# Antibody mutations against a Vibrionales transporter

The target was a transporter from Vibrionales, possibly a single domain of it: MTFPNLKRYVAIVLLALLPFAAYSADESKADHYEGIEIEVNINTASSHELATLLLGVGEKKAQQIVSYREVHGEFKHADDLQQVKGIGQATVDKNRSRIRL

Starting antibody Fv, numbered sequentially along its heavy (H:) and light (L:) chains: VH: EVQLVESGGGLVQPGGSLRLSCAASGFTFSKSSFNWVRQAPGKGLEWVGEIIVDYGHTTTHYAESVKGRFTISRDDSKNSLYLQMNSLKTEDTAVYYCAREVPYSGGKYDPNENEAPWGQGTTVTVSS VL: DIVMTQTPLSLSVTPGQPASISCKSSQSLQGYGGKSYLNWVLQKPGQSPQRLIYEGSNRASGVPDRFSGSGSGTDFTLKISRVEAEDVGVYYCMQDATPPTFGQGTKLEIK

Co-folded model of the target and the binder:
Amino acid sequence: MTFPNLKRYVAIVLLALLPFAAYSADESKADHYEGIEIEVNINTASSHELATLLLGVGEKKAQQIVSYREVHGEFKHADDLQQVKGIGQATVDKNRSRIRL
Amino acid sequence: EVQLVESGGGLVQPGGSLRLSCAASGFTFSKSSFNWVRQAPGKGLEWVGEIIVDYGHTTTHYAESVKGRFTISRDDSKNSLYLQMNSLKTEDTAVYYCAREVPYSGGKYDPNENEAPWGQGTTVTVSS
Amino acid sequence: DIVMTQTPLSLSVTPGQPASISCKSSQSLQGYGGKSYLNWVLQKPGQSPQRLIYEGSNRASGVPDRFSGSGSGTDFTLKISRVEAEDVGVYYCMQDATPPTFGQGTKLEIK
């Protein structure tokens, strides 16, 4: 995948292609890429995507997010992630810029 | 004073288009979420669509009956919300209201930031 | 979609008497922090709708304290402790989890 320095393909490329190019930058570098925005829809993303893209969320918590929304319905606000056991305010706060609903 | 005022209603033929406007004042528009709700003559309230703001990001959702035909947009510089209605049908005839959604965590200590007003409505009639 | 079922659909009350309206949702409306994604809206005759209750139990600005909302999960109630003539109209419950939906409405009339 040779898209670019990614200057022109910000959100769509990262959402669509991130799993196979995702680790080209650590979490702090992803926040510093000019014109690059990491986005994840917490209502449609797979557990793998959630674990990859949400800071402080591993596979176990990501599976819990998916299980929660399947049983209780879609999240209305990012803060509703705290209904998932083990996800607190700090985790939501560090991910606010990338969470989509 | 917290206020929402709808405009742009009128008579249109089936297949036609209209754009409704909702002018807002008295609260922080750019951080507010909104609903469009309609009421057919003699009927109850029916949700049409929403525009949600969470941490500076916006998302829209629509009722199945209008999806693909209606589009909600906003212009933060004009404190205005819009409903673009295309491919109108006779069953779209209604009074259309905009309504501010209550802030999820409540507002700050500004009383106006906790108000969730409804507008006065604008009438759309789709008739041949 | 979350289905909202209101009962009764019509209510005739002697002034000064209490009134109670039930709203049931097809799935939980629970939000973070004990809040519920449930609102009560009143439409008086010839007027636009006005919000009475938000987040399940919070009164909107300017709403008299004779109105109270209660309930959680899937079962919610609006109570009017003492009905006044100005309270006539149609009362709707509305969930705003996603996507928003309304109950059928409860018409309140004075006997």

All complexes were modeled, so both structures and binding outcomes are predictions rather than measurements.

## CDR-L1 and the heavy-chain loops

The first step applied L:G31R to the starting design, whose docking was too uncertain to assign L:Gly31 any contacts. Predicted affinity rose sharply, and the variant became the incumbent, the best design so far and the base for further mutations. L:Arg31 only grazed target Gln83, too little to explain the gain. Replacing a flexible glycine may have steadied the loop.

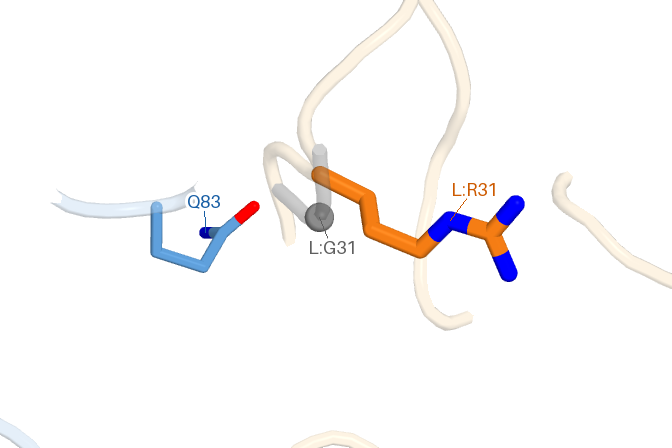
L:G31R near target Gln83, with the old binder overlaid on the new pose, the old residue gray, the new one orange and target residues blue. Here and below, any dashes link polar atoms that lie close in one sampled model; the description keeps to bonds found in a majority of the models.

H:I52Q+H:S105R replaced an isoleucine resting against target Lys76 and His77 and a serine with no lasting contact. The pair ranked far lower and was dropped. No reliable binding mode remained, and neither mutation could be blamed individually.

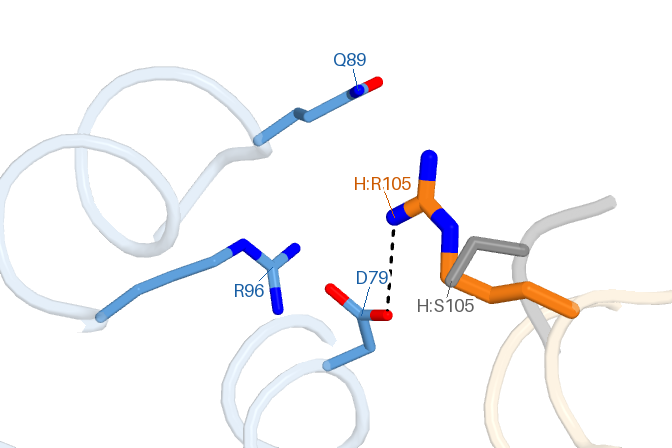
H:S105R with target Asp79, Gln89 and Arg96.

L:Y32H altered a tyrosine that lay against target Asp79, Gln82 and Gln83 and hydrogen-bonded to Gln83 through its backbone. It was predicted to be deleterious, so tyrosine stayed. Histidine kept the backbone bond but packed only against Gln82, suggesting that its smaller, more polar ring covered this helical patch less well.

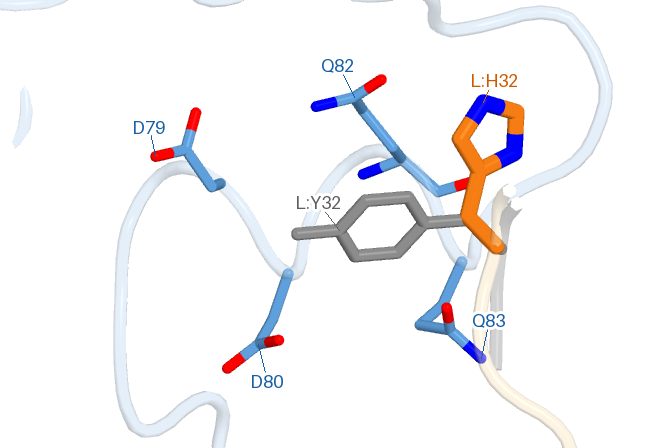
L:Y32H beside target Asp79, Asp80, Gln82 and Gln83.

## Around target Lys76

In CDR-L3, L:D96T replaced an aspartate that just brushed target Lys76. The change was computed to be strongly unfavorable and was discarded. The threonine backbone hydrogen-bonded to Lys76, and H:Tyr55 gained a bond to target Arg96, so the contacts did not explain the loss. Removing negative charge near the lysine may have mattered.

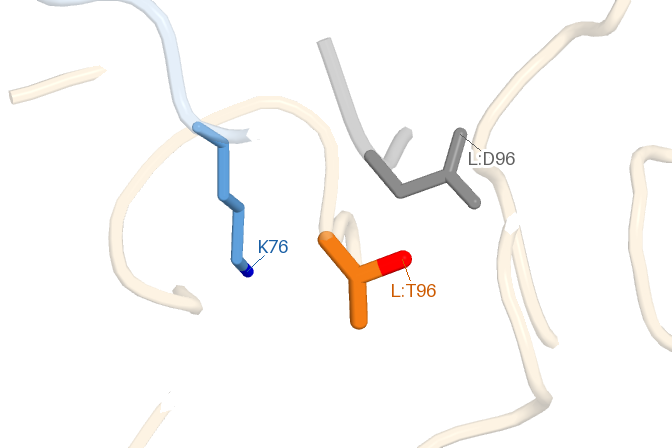
L:D96T next to target Lys76.

H:I52L exchanged the isoleucine touching target Lys76 and His77 for its isomer. Predicted affinity fell steeply, and the incumbent stood. Leucine reached only Lys76, H:Glu101 lost its hydrogen bond to target His77, and L:Tyr32 and L:Tyr37 rearranged their contacts. The site probably depended on isoleucine's shape as well as its hydrophobicity.

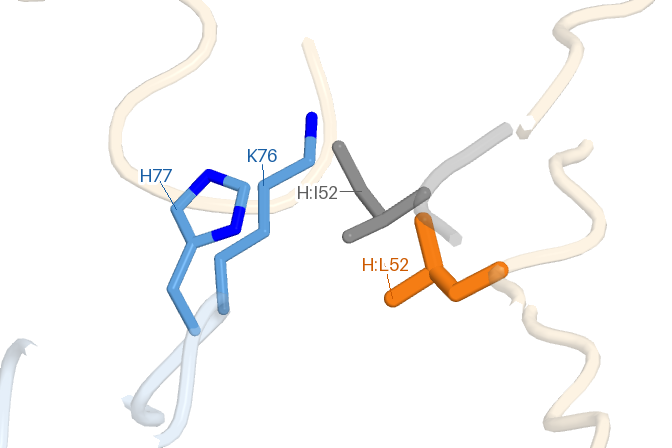
H:I52L with target Lys76 and His77.

## The light-chain loops and the target helices

L:Y32F removed the hydroxyl from the ring spanning target Asp79, Gln82 and Gln83. This was predicted to be beneficial and was carried forward. Phenylalanine preserved the packing and the backbone bond to Gln83. The ring apparently did the work, while the hydroxyl may have cost energy to strip of water.

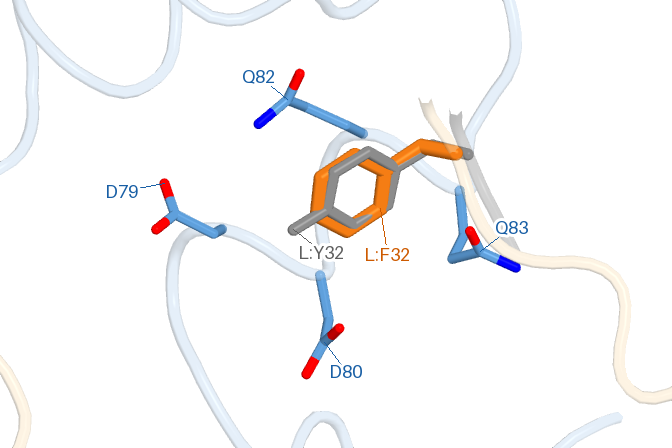
L:Y32F against target Asp79, Asp80, Gln82 and Gln83.

L:A97R lengthened a residue that had only marginal contact with target Lys76. The variant ranked higher and became the incumbent. Arginine lay against target His72, so its reach probably recruited surface unavailable to alanine.

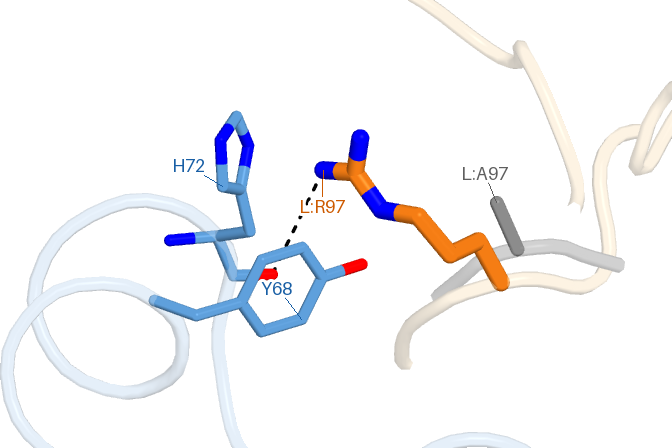
L:A97R with target Tyr68 and His72.

L:R97E then reversed the charge of the side chain touching target His72. The result was expected to be a much weaker binder, and arginine was retained. Glutamate made a backbone hydrogen bond to target Lys76 but left His72. Meanwhile, H:Glu101 lost its salt bridge to Lys76, and L:Tyr37 its packing against target Asp80. An extra acid may have upset the charge pairing around the lysine.

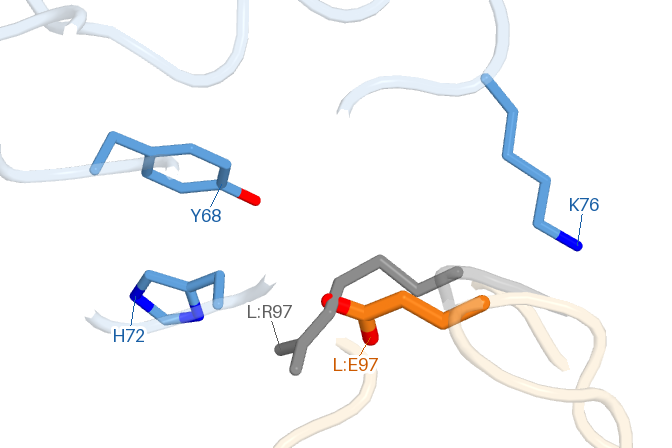
L:R97E with target Tyr68, His72 and Lys76.

L:F32N put a small amide in place of the ring covering target Asp79, Gln82 and Gln83. Predicted affinity fell, so phenylalanine remained. Asparagine added a hydrogen bond to Gln83 but no longer reached Asp79. H:Tyr104 also lost packing against target Asp80, and L:Gln30 its backbone bond to Gln83. The new polar contact seemed a poor trade for broad packing.

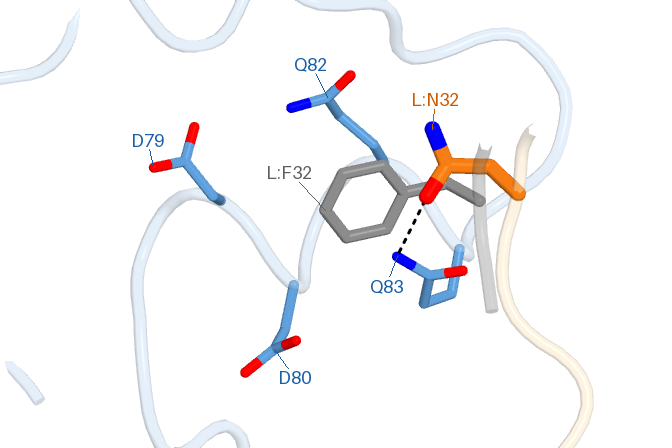
L:F32N beside target Asp79, Asp80, Gln82 and Gln83.

## CDR-H2 and the target's C-terminal end

H:D54W replaced an aspartate that nestled against target His77, Ala78 and Leu101 and hydrogen-bonded to the Ala78 backbone. It ranked far lower and was set aside. The complex could no longer be modeled with confidence. Tryptophan was probably too bulky, and could not accept a hydrogen bond as the carboxylate had.

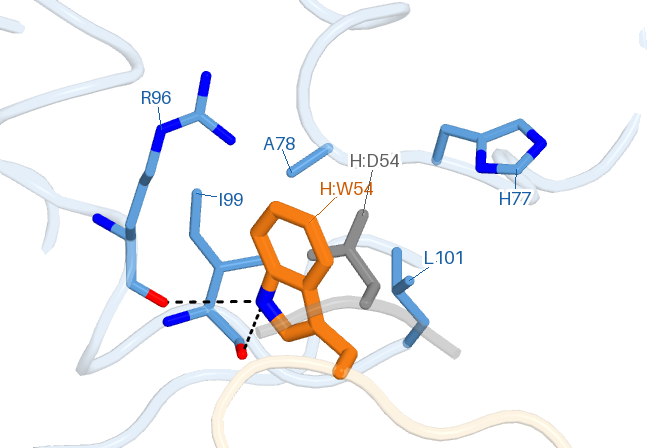
H:D54W among target His77, Ala78, Arg96, Ile99 and Leu101.

H:H57Y changed a histidine that both packed against and hydrogen-bonded to target Arg100. The step was predicted to be neutral, leaving the incumbent in place. Tyrosine reproduced both interactions, although L:Tyr37 lost its packing against target Asp80. Either polar ring appeared able to partner the arginine.

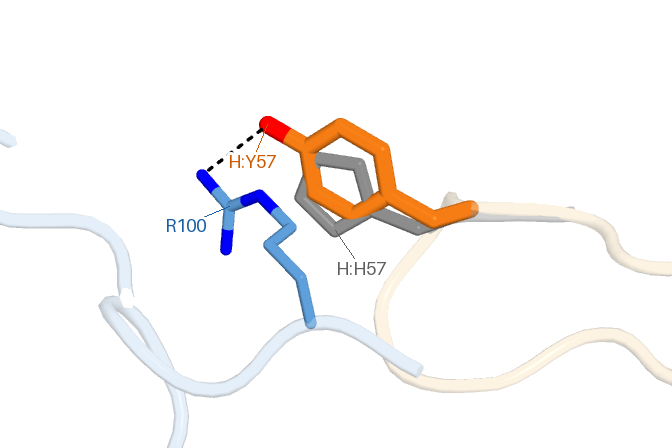
H:H57Y next to target Arg100.

## From target Tyr68 to Gln83

L:F32L substituted an aliphatic side chain for the ring on target Asp79, Gln82 and Gln83. It was computed to be highly unfavorable and was not kept. Leucine touched only Gln83, without the backbone bond, and the antibody shifted on the target. Hydrogen bonds from H:His57 to target Arg100 and from L:Gln30 to Gln83 disappeared, as did L:Tyr37's packing against target Asp80. Hydrophobicity alone apparently could not replace a flat ring.

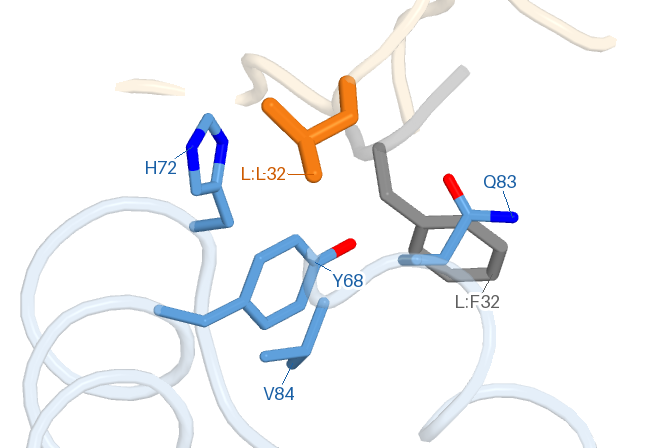
L:F32L with target Tyr68, His72, Gln83 and Val84, the old binder overlaid on the new pose.

L:Q30S+L:T98V changed a glutamine whose backbone bonded to target Gln83 and a threonine that skimmed target His72 and Lys76. Predicted affinity rose, and both mutations entered the incumbent. Serine kept the backbone bond, while valine settled against target Glu74 and Lys76. New hydrogen bonds joined H:His61 to Glu74, L:Arg97 to target Tyr68, and the L:Arg97 backbone to Lys76, though H:Glu101 lost its salt bridge to that lysine. A closer CDR-L3 fit was a plausible cause, but neither mutation was tested alone.

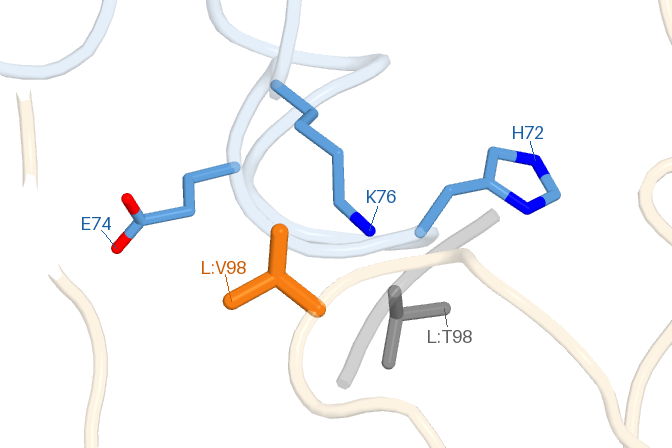
L:T98V with target His72, Glu74 and Lys76.

H:Y104G+L:F32I removed two rings. H:Tyr104 had packed against target His77, Asp79 and Asp80, hydrogen-bonding to Asp80, while L:Phe32 had covered target Asp79, Gln82 and Gln83. The pair ranked lower and was rejected. Glycine made no persistent contact, isoleucine missed Asp79, and H:His57, L:Ser30 and L:Tyr37 also lost interactions. Reduced coverage of the helix was the likely cost, with each mutation's share unknown.

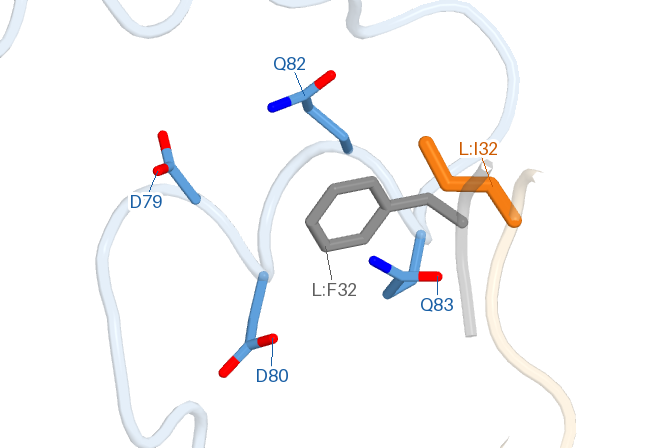
L:F32I beside target Asp79, Asp80, Gln82 and Gln83.

L:S30V replaced the serine whose backbone hydrogen-bonded to target Gln83. Predicted affinity was essentially unchanged, and serine stayed. Valine made the same bond, as might be expected of a main-chain contact.

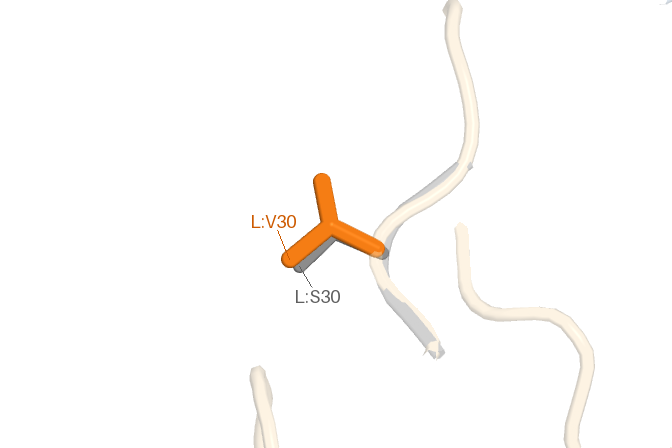
L:S30V, with no target residue near enough to draw.

H:I52R+L:R97K altered the isoleucine now resting only on target Lys76 and the arginine bonded to target Tyr68 and, by its backbone, Lys76. The combination was predicted to be severely deleterious and was not adopted. H:Arg52 hydrogen-bonded to target His77 and the Lys76 backbone but placed positive charge beside that lysine, which lost its salt bridge with H:Glu50. L:Lys97 merely grazed target His72 and Lys76. Repulsion and lost bonds probably outweighed a new salt bridge between L:Arg31 and target Asp80, though the two mutations' effects could not be separated.

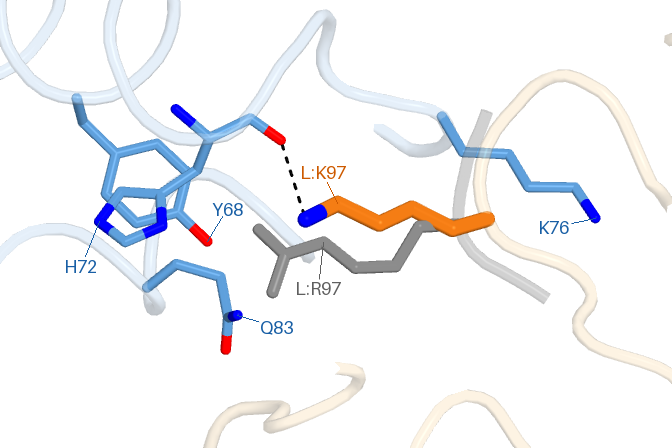
L:R97K with target Tyr68, His72, Lys76 and Gln83.

## The whole interface

The best design carried L:Q30S+L:G31R+L:Y32F+L:A97R+L:T98V. It ranked far above the start and had a confidently modeled interface.

Its sequence was: VH: EVQLVESGGGLVQPGGSLRLSCAASGFTFSKSSFNWVRQAPGKGLEWVGEIIVDYGHTTTHYAESVKGRFTISRDDSKNSLYLQMNSLKTEDTAVYYCAREVPYSGGKYDPNENEAPWGQGTTVTVSS VL: DIVMTQTPLSLSVTPGQPASISCKSSQSLSRFGGKSYLNWVLQKPGQSPQRLIYEGSNRASGVPDRFSGSGSGTDFTLKISRVEAEDVGVYYCMQDRVPPTFGQGTKLEIK

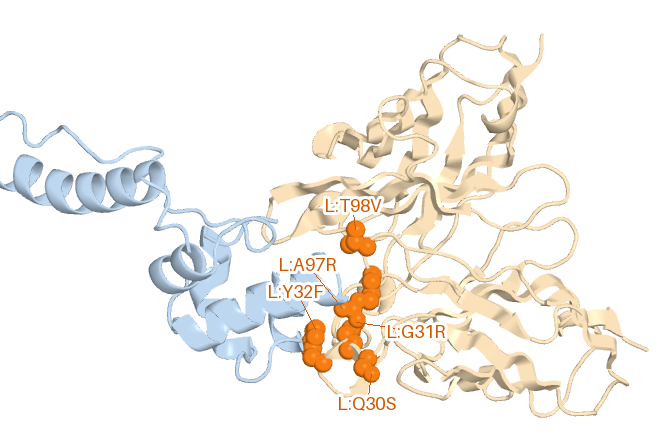
The final complex, with the target pale blue, the binder pale orange and side chains that differ from the start as orange spheres.

The predictions favor aromatic coverage of the target helix from Asp79 to Gln83, supplied by L:Phe32, L:Tyr37 and H:Tyr104. Around target Lys76 and His77, they favor the branched H:Ile52 amid the acids H:Glu50, H:Glu101 and L:Asp96, with the compact H:Asp54 bonding to the backbone of target Ala78.

At the edges, the models prefer a long L:Arg97 reaching target Tyr68 and accept histidine or tyrosine at H:57 against target Arg100. They also favor arginine over glycine at L:31, despite little direct contact, and L:Val98 against target Glu74 and Lys76, at least as introduced alongside L:Ser30.

They argue against smaller or nonaromatic residues at L:32, reshaping H:Ile52, bulk at H:54, an acid at L:97, and removing negative charge or crowding positive charge beside target Lys76.